Scientist: The surface this nanobody covers is a patchwork of loops, strands and helices, with both charged and nonpolar side chains. It belongs to an Activator of HSP90 ATPase 1 family protein from Streptomyces, possibly just one domain of it.

The target sequence is MPVGLTQDAGWEIGVSKTLPLPVAVVWDFLMSPEGLSLWLGPGAALPAEGDAALRSLRPRDRVRLSYGETVLQVAVSPAGDGRTVLRFHQEHMESAEERERQRAHWKGVMATIVRRVGE

The starting nanobody is EVQLVESGGGLVQTGDSLRLSCAASGSTLVFFSSAWFRQAPGKQRELVARVYPNGNTEYADFAKVRFTISRDTAKQTVYLQMSSLRPEDTAVYYCAVSRWRTRYWGQGTQVTVSS

Computed backbone of the complex, before any changes:
């Protein structure tokens, strides 16, 4: 099976970074109006409860969204010593080429977040 | 659960520009891929342009230079700006939006380009 392809997830990609901030701080930023604008685009909000785009939400843990034809997951987890692993994961992409475009996009989003939170 | 209404079609001359609009209601476009398709008489429906949720775009070869897809999620509208129109662009133009395994279609708007 080609790199980045799985039977259940289609083409997928993950981008992660360890941040020197507690989980609550990272999560609360991601869910703030400023944070949402960075990773979902200007003026964006999470889908309302009951909207089909919101697949699951576990505060200070993860959110899964329908994102066009794909599934996007944003997750935070403890990394020890008050640090947090932030991960963007996207699955069900149609091709390796789309995967690489999305990888570049999420790397850019991650870099912007790191800069904004002070790394 | 999403309704799409196209507008802006009509009869124009070769070389003219035309802007198509697609108004969406029922759900926010933020989480949809949005697209324009067209179908000329006797031909299969074909993709013209697509915009993905992150704003990336994709164009059919015939559209790359002359057409621009965009969207305004605050206004819940998808646009197709067409320039340098030619008679072979004559078709019904359809707006479509896709989320997960579901696609919604508008009813279409006719564009006719005279010689």
């Amino acid at each position: 099976m080609p790199v980045g392809l799985t039977q259940d997830a289609g083409w997928e990609i993950g981008v992660s970074k360890t941040l020197p901030l507690p989980v609550a701080v990272v999560w609360d930023f991601l869910m703030s109006p400023e944070g949402l604008s960075l990773w979902l685009g200007p003026g964006a909000a999470l889908p309302a409860e009951g909207d089909a785009a919101l697949r699951s939400l576990r505060p200070r843990d993860r959110v899964r969204l329908s994102y066009g034809e794909t599934v996007l997951q944003v997750a935070v987890s403890p990394a020890g010593d008050g640090r947090t692993v932030l991960r963007f994961h996207q699955e069900h992409m149609e091709s390796a080429e789309e995967r690489e475009r999305q990888r570049a996009h999420w790397k850019g989003v991650m870099a912007t977040i790191v800069r904004r939170v002070g790394e | 659960e999403v309704q799409l209404v196209e507008s802006g079609g009509g009869l124009v001359q070769t070389g003219d520009s035309l802007r198509l609009s697609c108004a969406a209601s029922g759900s926010t476009l933020v989480f949809f891929s949005s697209a324009w398709f067209r179908q000329a008489p006797g031909k299969q429906r074909e993709l013209v342009a697509r915009v993905y949720p992150n704003g990336n775009t994709e164009y059919a070869d015939f559209a790359k230079v002359r057409f621009t897809i965009s969207r305004d999620t605050a206004k819940q509208t998808v646009y197709l700006q067409m320039s340098s129109l030619r008679p072979e662009d004559t078709a019904v133009y359809y707006c479509a939006v896709s989320r997960w395994r579901t696609r919604y279609w508008g009813q279409g708007t006719q564009v006719t380009v005279s010689s």

Colleague: None of these binders has been made or assayed, so structures and binding effects alike are computed. Numbering is sequential along each chain, not an antibody scheme. Each variant is built on and compared with the incumbent, the best design so far.

Scientist: What does Tyr52→Phe + Asn56→Tyr + Arg101→Pro do to the binder?

Colleague: It is predicted to strengthen binding and becomes the incumbent. In CDR2, Phe52 settles against target Glu98 and Tyr56 against target Arg101, where their predecessors only grazed. In CDR3, Pro101 brushes target Arg55, replacing an arginine with no stable contact. Binder Arg50 also gains a salt bridge to target Glu69. Closer ring packing may help, but this variant cannot apportion the credit.

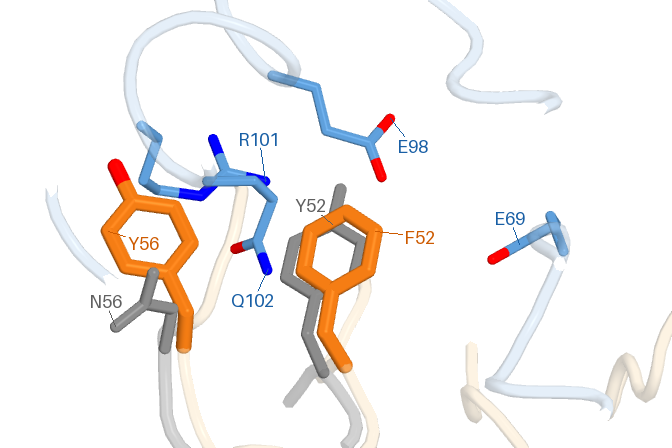
Tyr52→Phe + Asn56→Tyr near target Glu69, Glu98, Arg101 and Gln102, with old side chains gray, new ones orange and target residues blue. Each close-up shows one of several predicted models, with close polar atoms joined by dashes; only those that persist from model to model count as bonds in the text.

Scientist: And Trp100→Tyr, in CDR3?

Colleague: Predicted binding is essentially unchanged, so the incumbent stays. Like tryptophan, tyrosine lies against target Arg55, Glu69, Thr70, Val71 and His92, with backbone hydrogen bonds to Ser66 and Gly68. It adds a hydrogen bond to His92 without evident benefit. Either ring seems to cover this patch.

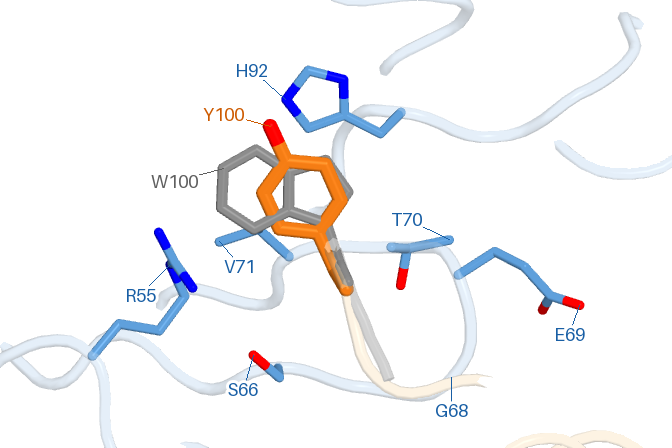
Trp100→Tyr with target Arg55, Glu69, Val71 and His92.

Scientist: How does Arg50→Ile fare in CDR2?

Colleague: It is predicted to weaken binding sharply. Arginine forms salt bridges with target Glu69 and Glu94, whereas the short, uncharged isoleucine hardly reaches Glu69. Binder Ser33 also loses its hydrogen bond to Glu69, so that carboxylate probably ends up short of partners.

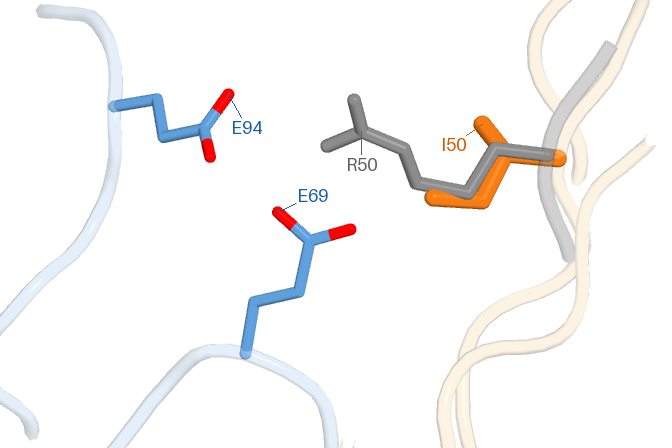
Arg50→Ile beside target Glu69 and Glu94.

Scientist: What about Ser33→Tyr, in CDR1?

Colleague: The models predict much weaker binding. Serine donates a hydrogen bond to target Glu69, but with tyrosine the binder has no reliable placement, so there are no new contacts to read. The ring may be too bulky for the space.

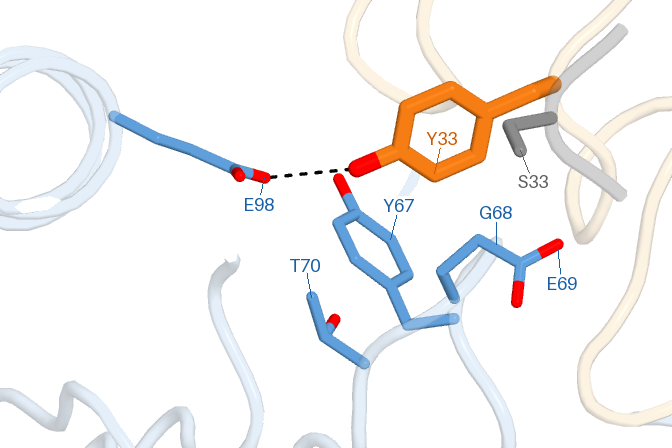
Ser33→Tyr near target Tyr67, Gly68 and Glu69.

Scientist: What happens with Arg50→His?

Colleague: Binding is predicted to weaken, though less than with isoleucine. Histidine packs against target Glu69 and hydrogen-bonds to it, but both salt bridges go. A shorter, mostly neutral side chain seems to replace only part of what arginine supplies.

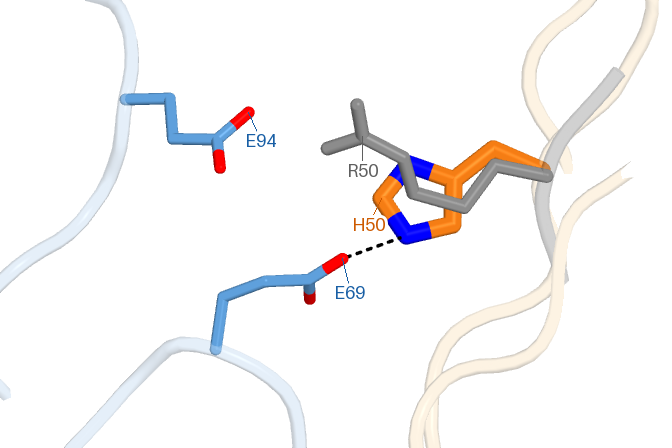
Arg50→His beside target Glu69 and Glu94.

Scientist: Take Tyr56→Asp + Trp100→Tyr + Pro101→Arg together.

Colleague: That combination is predicted to weaken binding greatly. Asp56 only skims target Arg101 and Gln102, losing the ring's packing. Tyr100 now misses target Glu69, Thr70 and Ser66, and the restored binder Arg101 finds no lasting partner. Since Tyr100 alone is tolerated, suspicion falls on the other substitutions or their interplay.

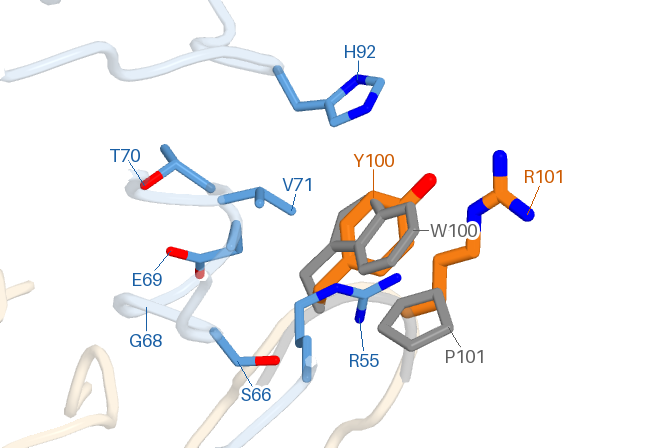
Trp100→Tyr + Pro101→Arg with target Arg55, Ser66, Glu69 and His92.

Scientist: And Arg50→Leu?

Colleague: A large weakening of binding is predicted. Leucine scarcely meets target Glu69 and forms no salt bridges. Binder Ser33 shifts its hydrogen bond to the Glu69 backbone, and Phe52 leaves target Glu98 for Tyr67. As with isoleucine, hydrocarbon appears a poor match for these acidic residues.

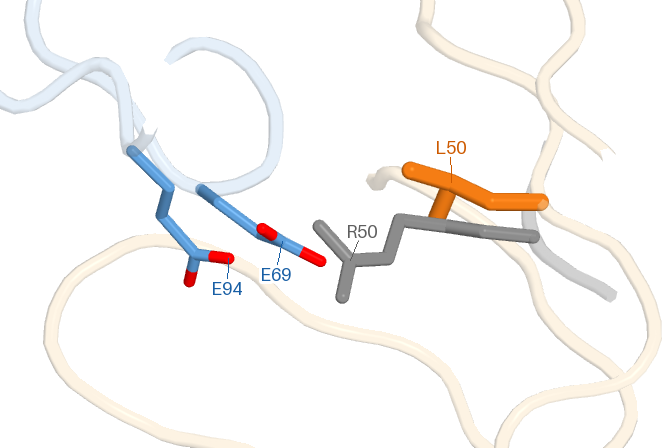
Arg50→Leu beside target Glu69 and Glu94.

Scientist: Where does Pro53→Lys, in CDR2, come out?

Colleague: It is predicted to weaken binding. Proline rests on target Tyr67 and Gly68. Lysine keeps Tyr67 and hydrogen-bonds to the backbone of target Leu40, but gives up Gly68. The new bond may not repay the loss of a compact, rigid fit.

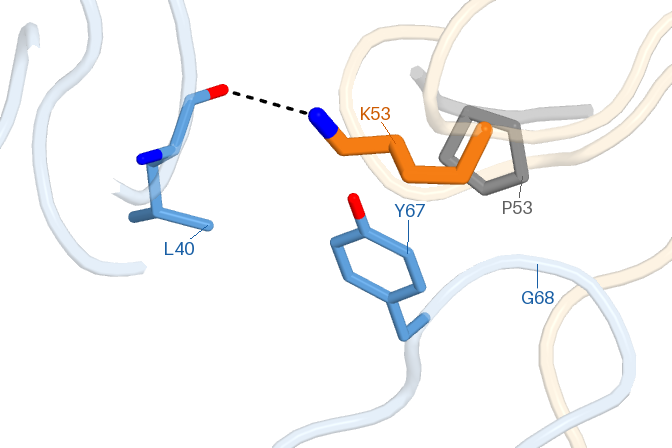
Pro53→Lys near target Leu40, Tyr67 and Gly68.

Scientist: What of Trp100→Gln?

Colleague: Weaker binding is the prediction. Glutamine preserves the backbone hydrogen bonds and the contact with target Glu69, but lets go of Arg55, Thr70, Val71 and His92. Read alongside the tyrosine variant, this suggests that a broad ring matters here.

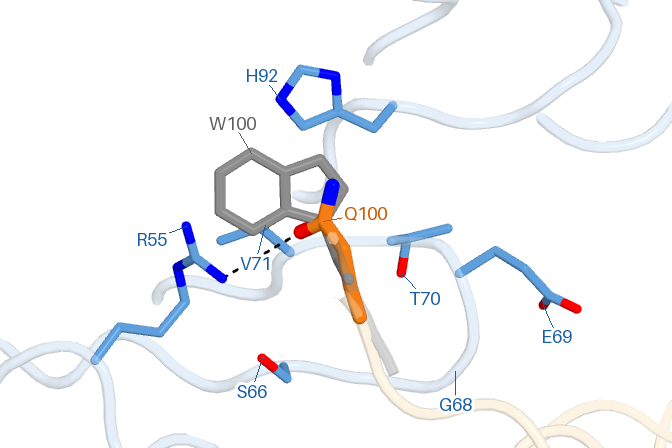
Trp100→Gln with target Arg55, Thr70, Val71 and His92.

Scientist: How about Phe32→Pro, in CDR1?

Colleague: This is predicted to strengthen binding, and it takes over as the incumbent. Both side chains merely brush target Gly68, but the neighbors move. Binder Val30 gains packing against target Pro47 and Asp51, while Phe31 trades target Ala53 for Tyr67. Proline restricts the backbone, so it may favor a loop shape that fits better.

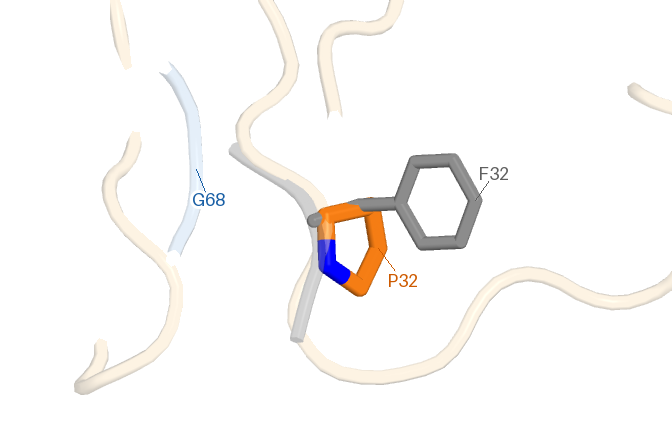
Phe32→Pro beside target Gly68.

Scientist: What does Arg50→Tyr give?

Colleague: It is predicted to weaken binding severely, and no trustworthy arrangement of the complex emerges. Tyrosine lacks the charge that pairs arginine with target Glu69 and Glu94. Its ring might also crowd the site, though that is conjecture.

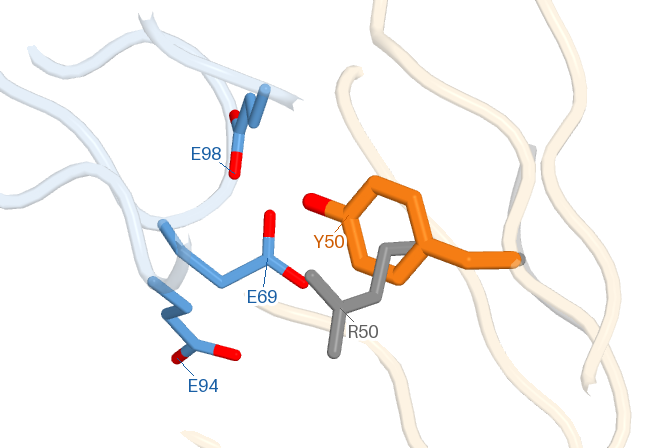
Arg50→Tyr, with the variant laid onto the earlier design's pose, near target Glu69, Glu94 and Glu98.

Scientist: And Arg99→Lys, in CDR3?

Colleague: Predicted binding weakens. Lysine still lies against target Ala53 and Ser66, but loses arginine's salt bridge to Asp51 and its contact with Ala52. Binder Val30 also slips off Asp51. Keeping the positive charge apparently does not suffice here.

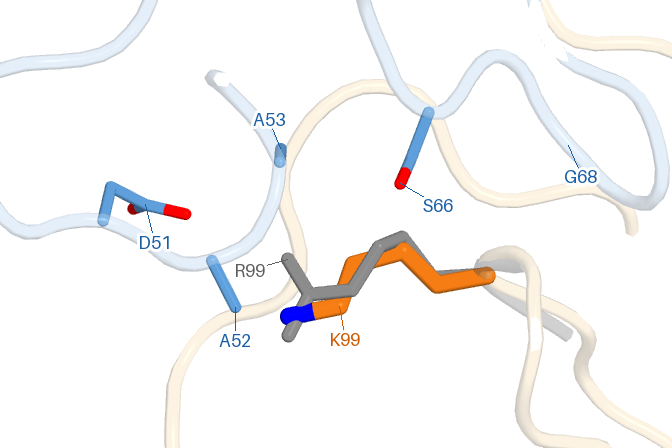
Arg99→Lys near target Asp51, Ala52, Ala53 and Ser66.

Scientist: What is the effect of Phe52→Gly?

Colleague: It is predicted to weaken binding. The ring packs against target Glu98, while glycine makes no consistent contact. Farther off, binder Val30 loses target Asp51 and Arg99 loses target Ala52. Removing the ring may both leave a gap and loosen CDR2.

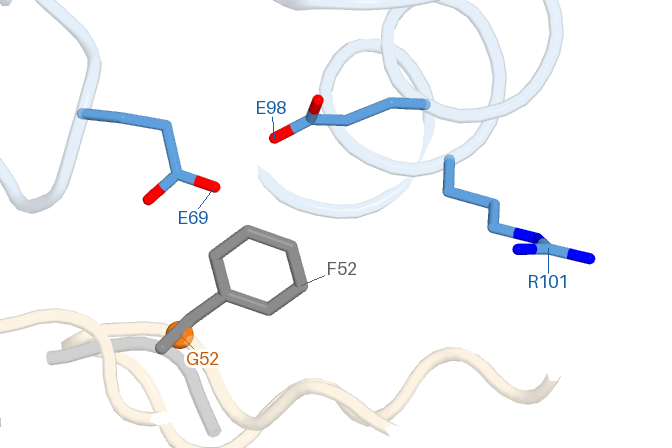
Phe52→Gly near target Glu69, Glu98 and Arg101.

Scientist: How does Phe31→Leu, in CDR1, compare?

Colleague: Binding is predicted to strengthen, making this the new incumbent. Leucine keeps the same packing against target Leu40, Pro47 and Tyr67, and the backbone hydrogen bond with Gly68. Elsewhere, binder Asn54 gains hydrogen bonds to target Gln102 and His105, while Phe52 eases off target Glu98. The smaller nonpolar side chain may let the binder seat differently, though its own contacts don't explain the gain.

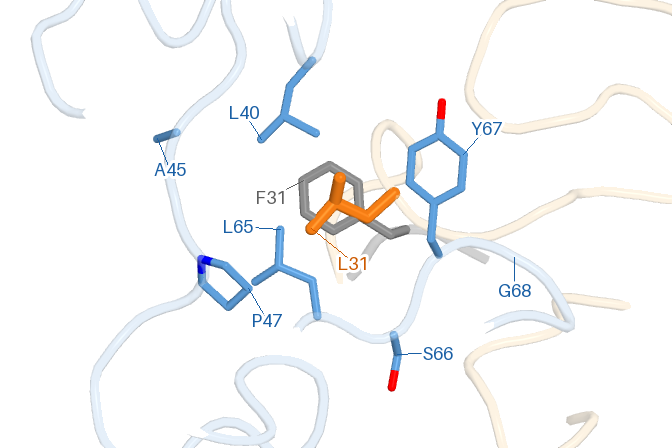
Phe31→Leu among target Leu40, Pro47, Tyr67 and Gly68.

Scientist: What about Arg99→Leu?

Colleague: It leaves predicted binding about level, and the incumbent keeps its place. Leucine gives up the salt bridge to target Asp51 and packs against Ala53 and Ser66, so that bridge seems dispensable here. Lysine has much the same contacts yet fares worse, albeit against an earlier incumbent, and the contacts don't say why.

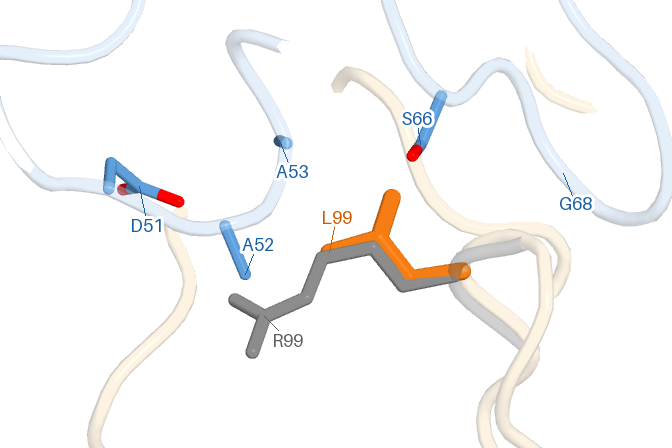
Arg99→Leu near target Asp51, Ala53 and Ser66.

Scientist: And Tyr56→Asn, the starting residue?

Colleague: That is predicted to weaken binding markedly. Tyrosine packs against target Arg101, whereas asparagine only grazes His105, and binder Asn54 loses its hydrogen bond to target Gln102. New salt bridges, from binder Glu58 to target Arg101 and binder Arg103 to target Glu94, don't compensate. This isolates Tyr56 as valuable, plausibly because an aromatic face suits arginine's flat, charged end.

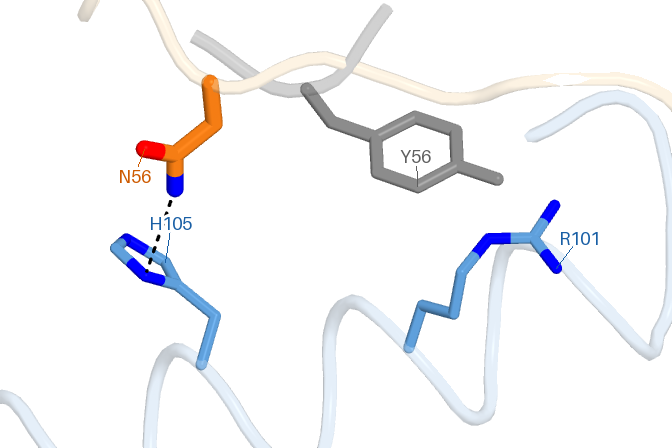
Tyr56→Asn near target Arg101 and His105.

Scientist: What comes of Phe52→His + Tyr56→Arg + Arg99→Gly?

Colleague: Together they are predicted to weaken binding. His52 touches the target only lightly, much as Phe52 now does. Arg56 gains a salt bridge to target Glu98 but puts its charge close to target Arg101. Gly99 loses target Asp51 and Ala53, and binder Asn54 loses its hydrogen bonds. Repulsion and lost packing could both contribute, so no single substitution takes the blame.

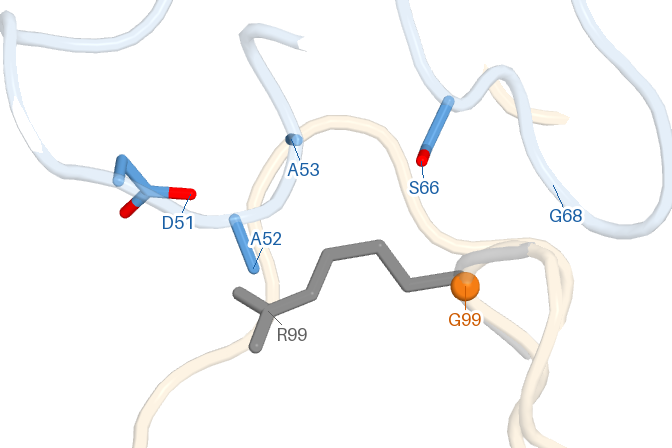
Arg99→Gly near target Asp51, Ala53, Ser66 and Gly68.

Scientist: And Val30→Ala + Tyr56→Lys + Pro101→Ile?

Colleague: Far weaker binding is predicted, with no dependable pose. In the incumbent, Val30 and Pro101 only brush the target, near Leu40 and Arg55 respectively, while Tyr56 packs against target Arg101. Swapping that ring for a positive charge is a plausible cause, but the substitutions cannot be separated.

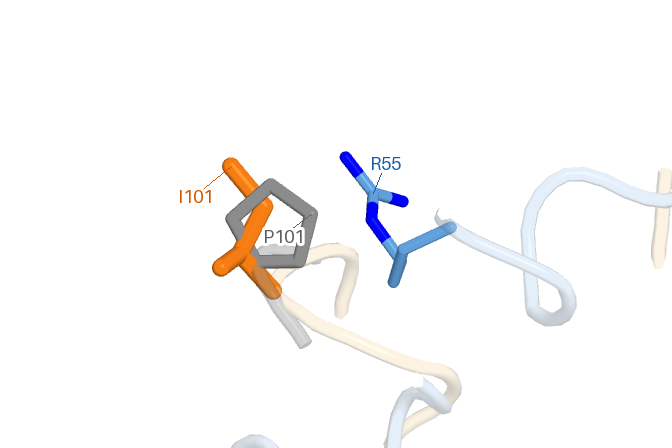
Pro101→Ile, with the variant laid onto the earlier design's pose, near target Arg55.

Scientist: Which design is best overall?

Colleague: The one carrying Phe31→Leu + Phe32→Pro + Tyr52→Phe + Asn56→Tyr + Arg101→Pro. It is predicted to bind far more strongly than the start, and its modelled interface is confident.

Its sequence is EVQLVESGGGLVQTGDSLRLSCAASGSTLVLPSSAWFRQAPGKQRELVARVFPNGYTEYADFAKVRFTISRDTAKQTVYLQMSSLRPEDTAVYYCAVSRWPTRYWGQGTQVTVSS

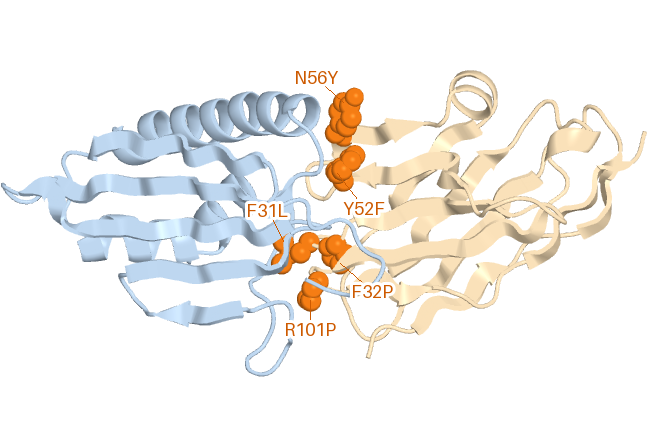
The whole final complex, with the target pale blue, the binder pale orange and side chains that differ from the start as orange spheres.

Scientist: So what does this target want from a binder?

Colleague: The predictions favor polar and positive partners around target Glu69. Binder Arg50 bridges it and Glu94, a small Ser33 hydrogen-bonds to it, and Arg103 adds a salt bridge in the final model. They also favor aromatic rings at binder position 56, against target Arg101, and at 100, where tryptophan or tyrosine covers target Val71 and His92.

Near target Tyr67 and Gly68, they prefer the binder's nonpolar Leu31 and the compact prolines at 32 and 53, with backbone hydrogen bonds from positions 31 and 100 to Gly68. Binder Asn54 reaches target Gln102 and His105, though no variant tests it, and position 99 accepts arginine or leucine.

They disfavor uncharged replacements for Arg50, a bulky ring at 33, glycine at 52, lysine at 53 or 99, and giving up the rings at 56 or 100.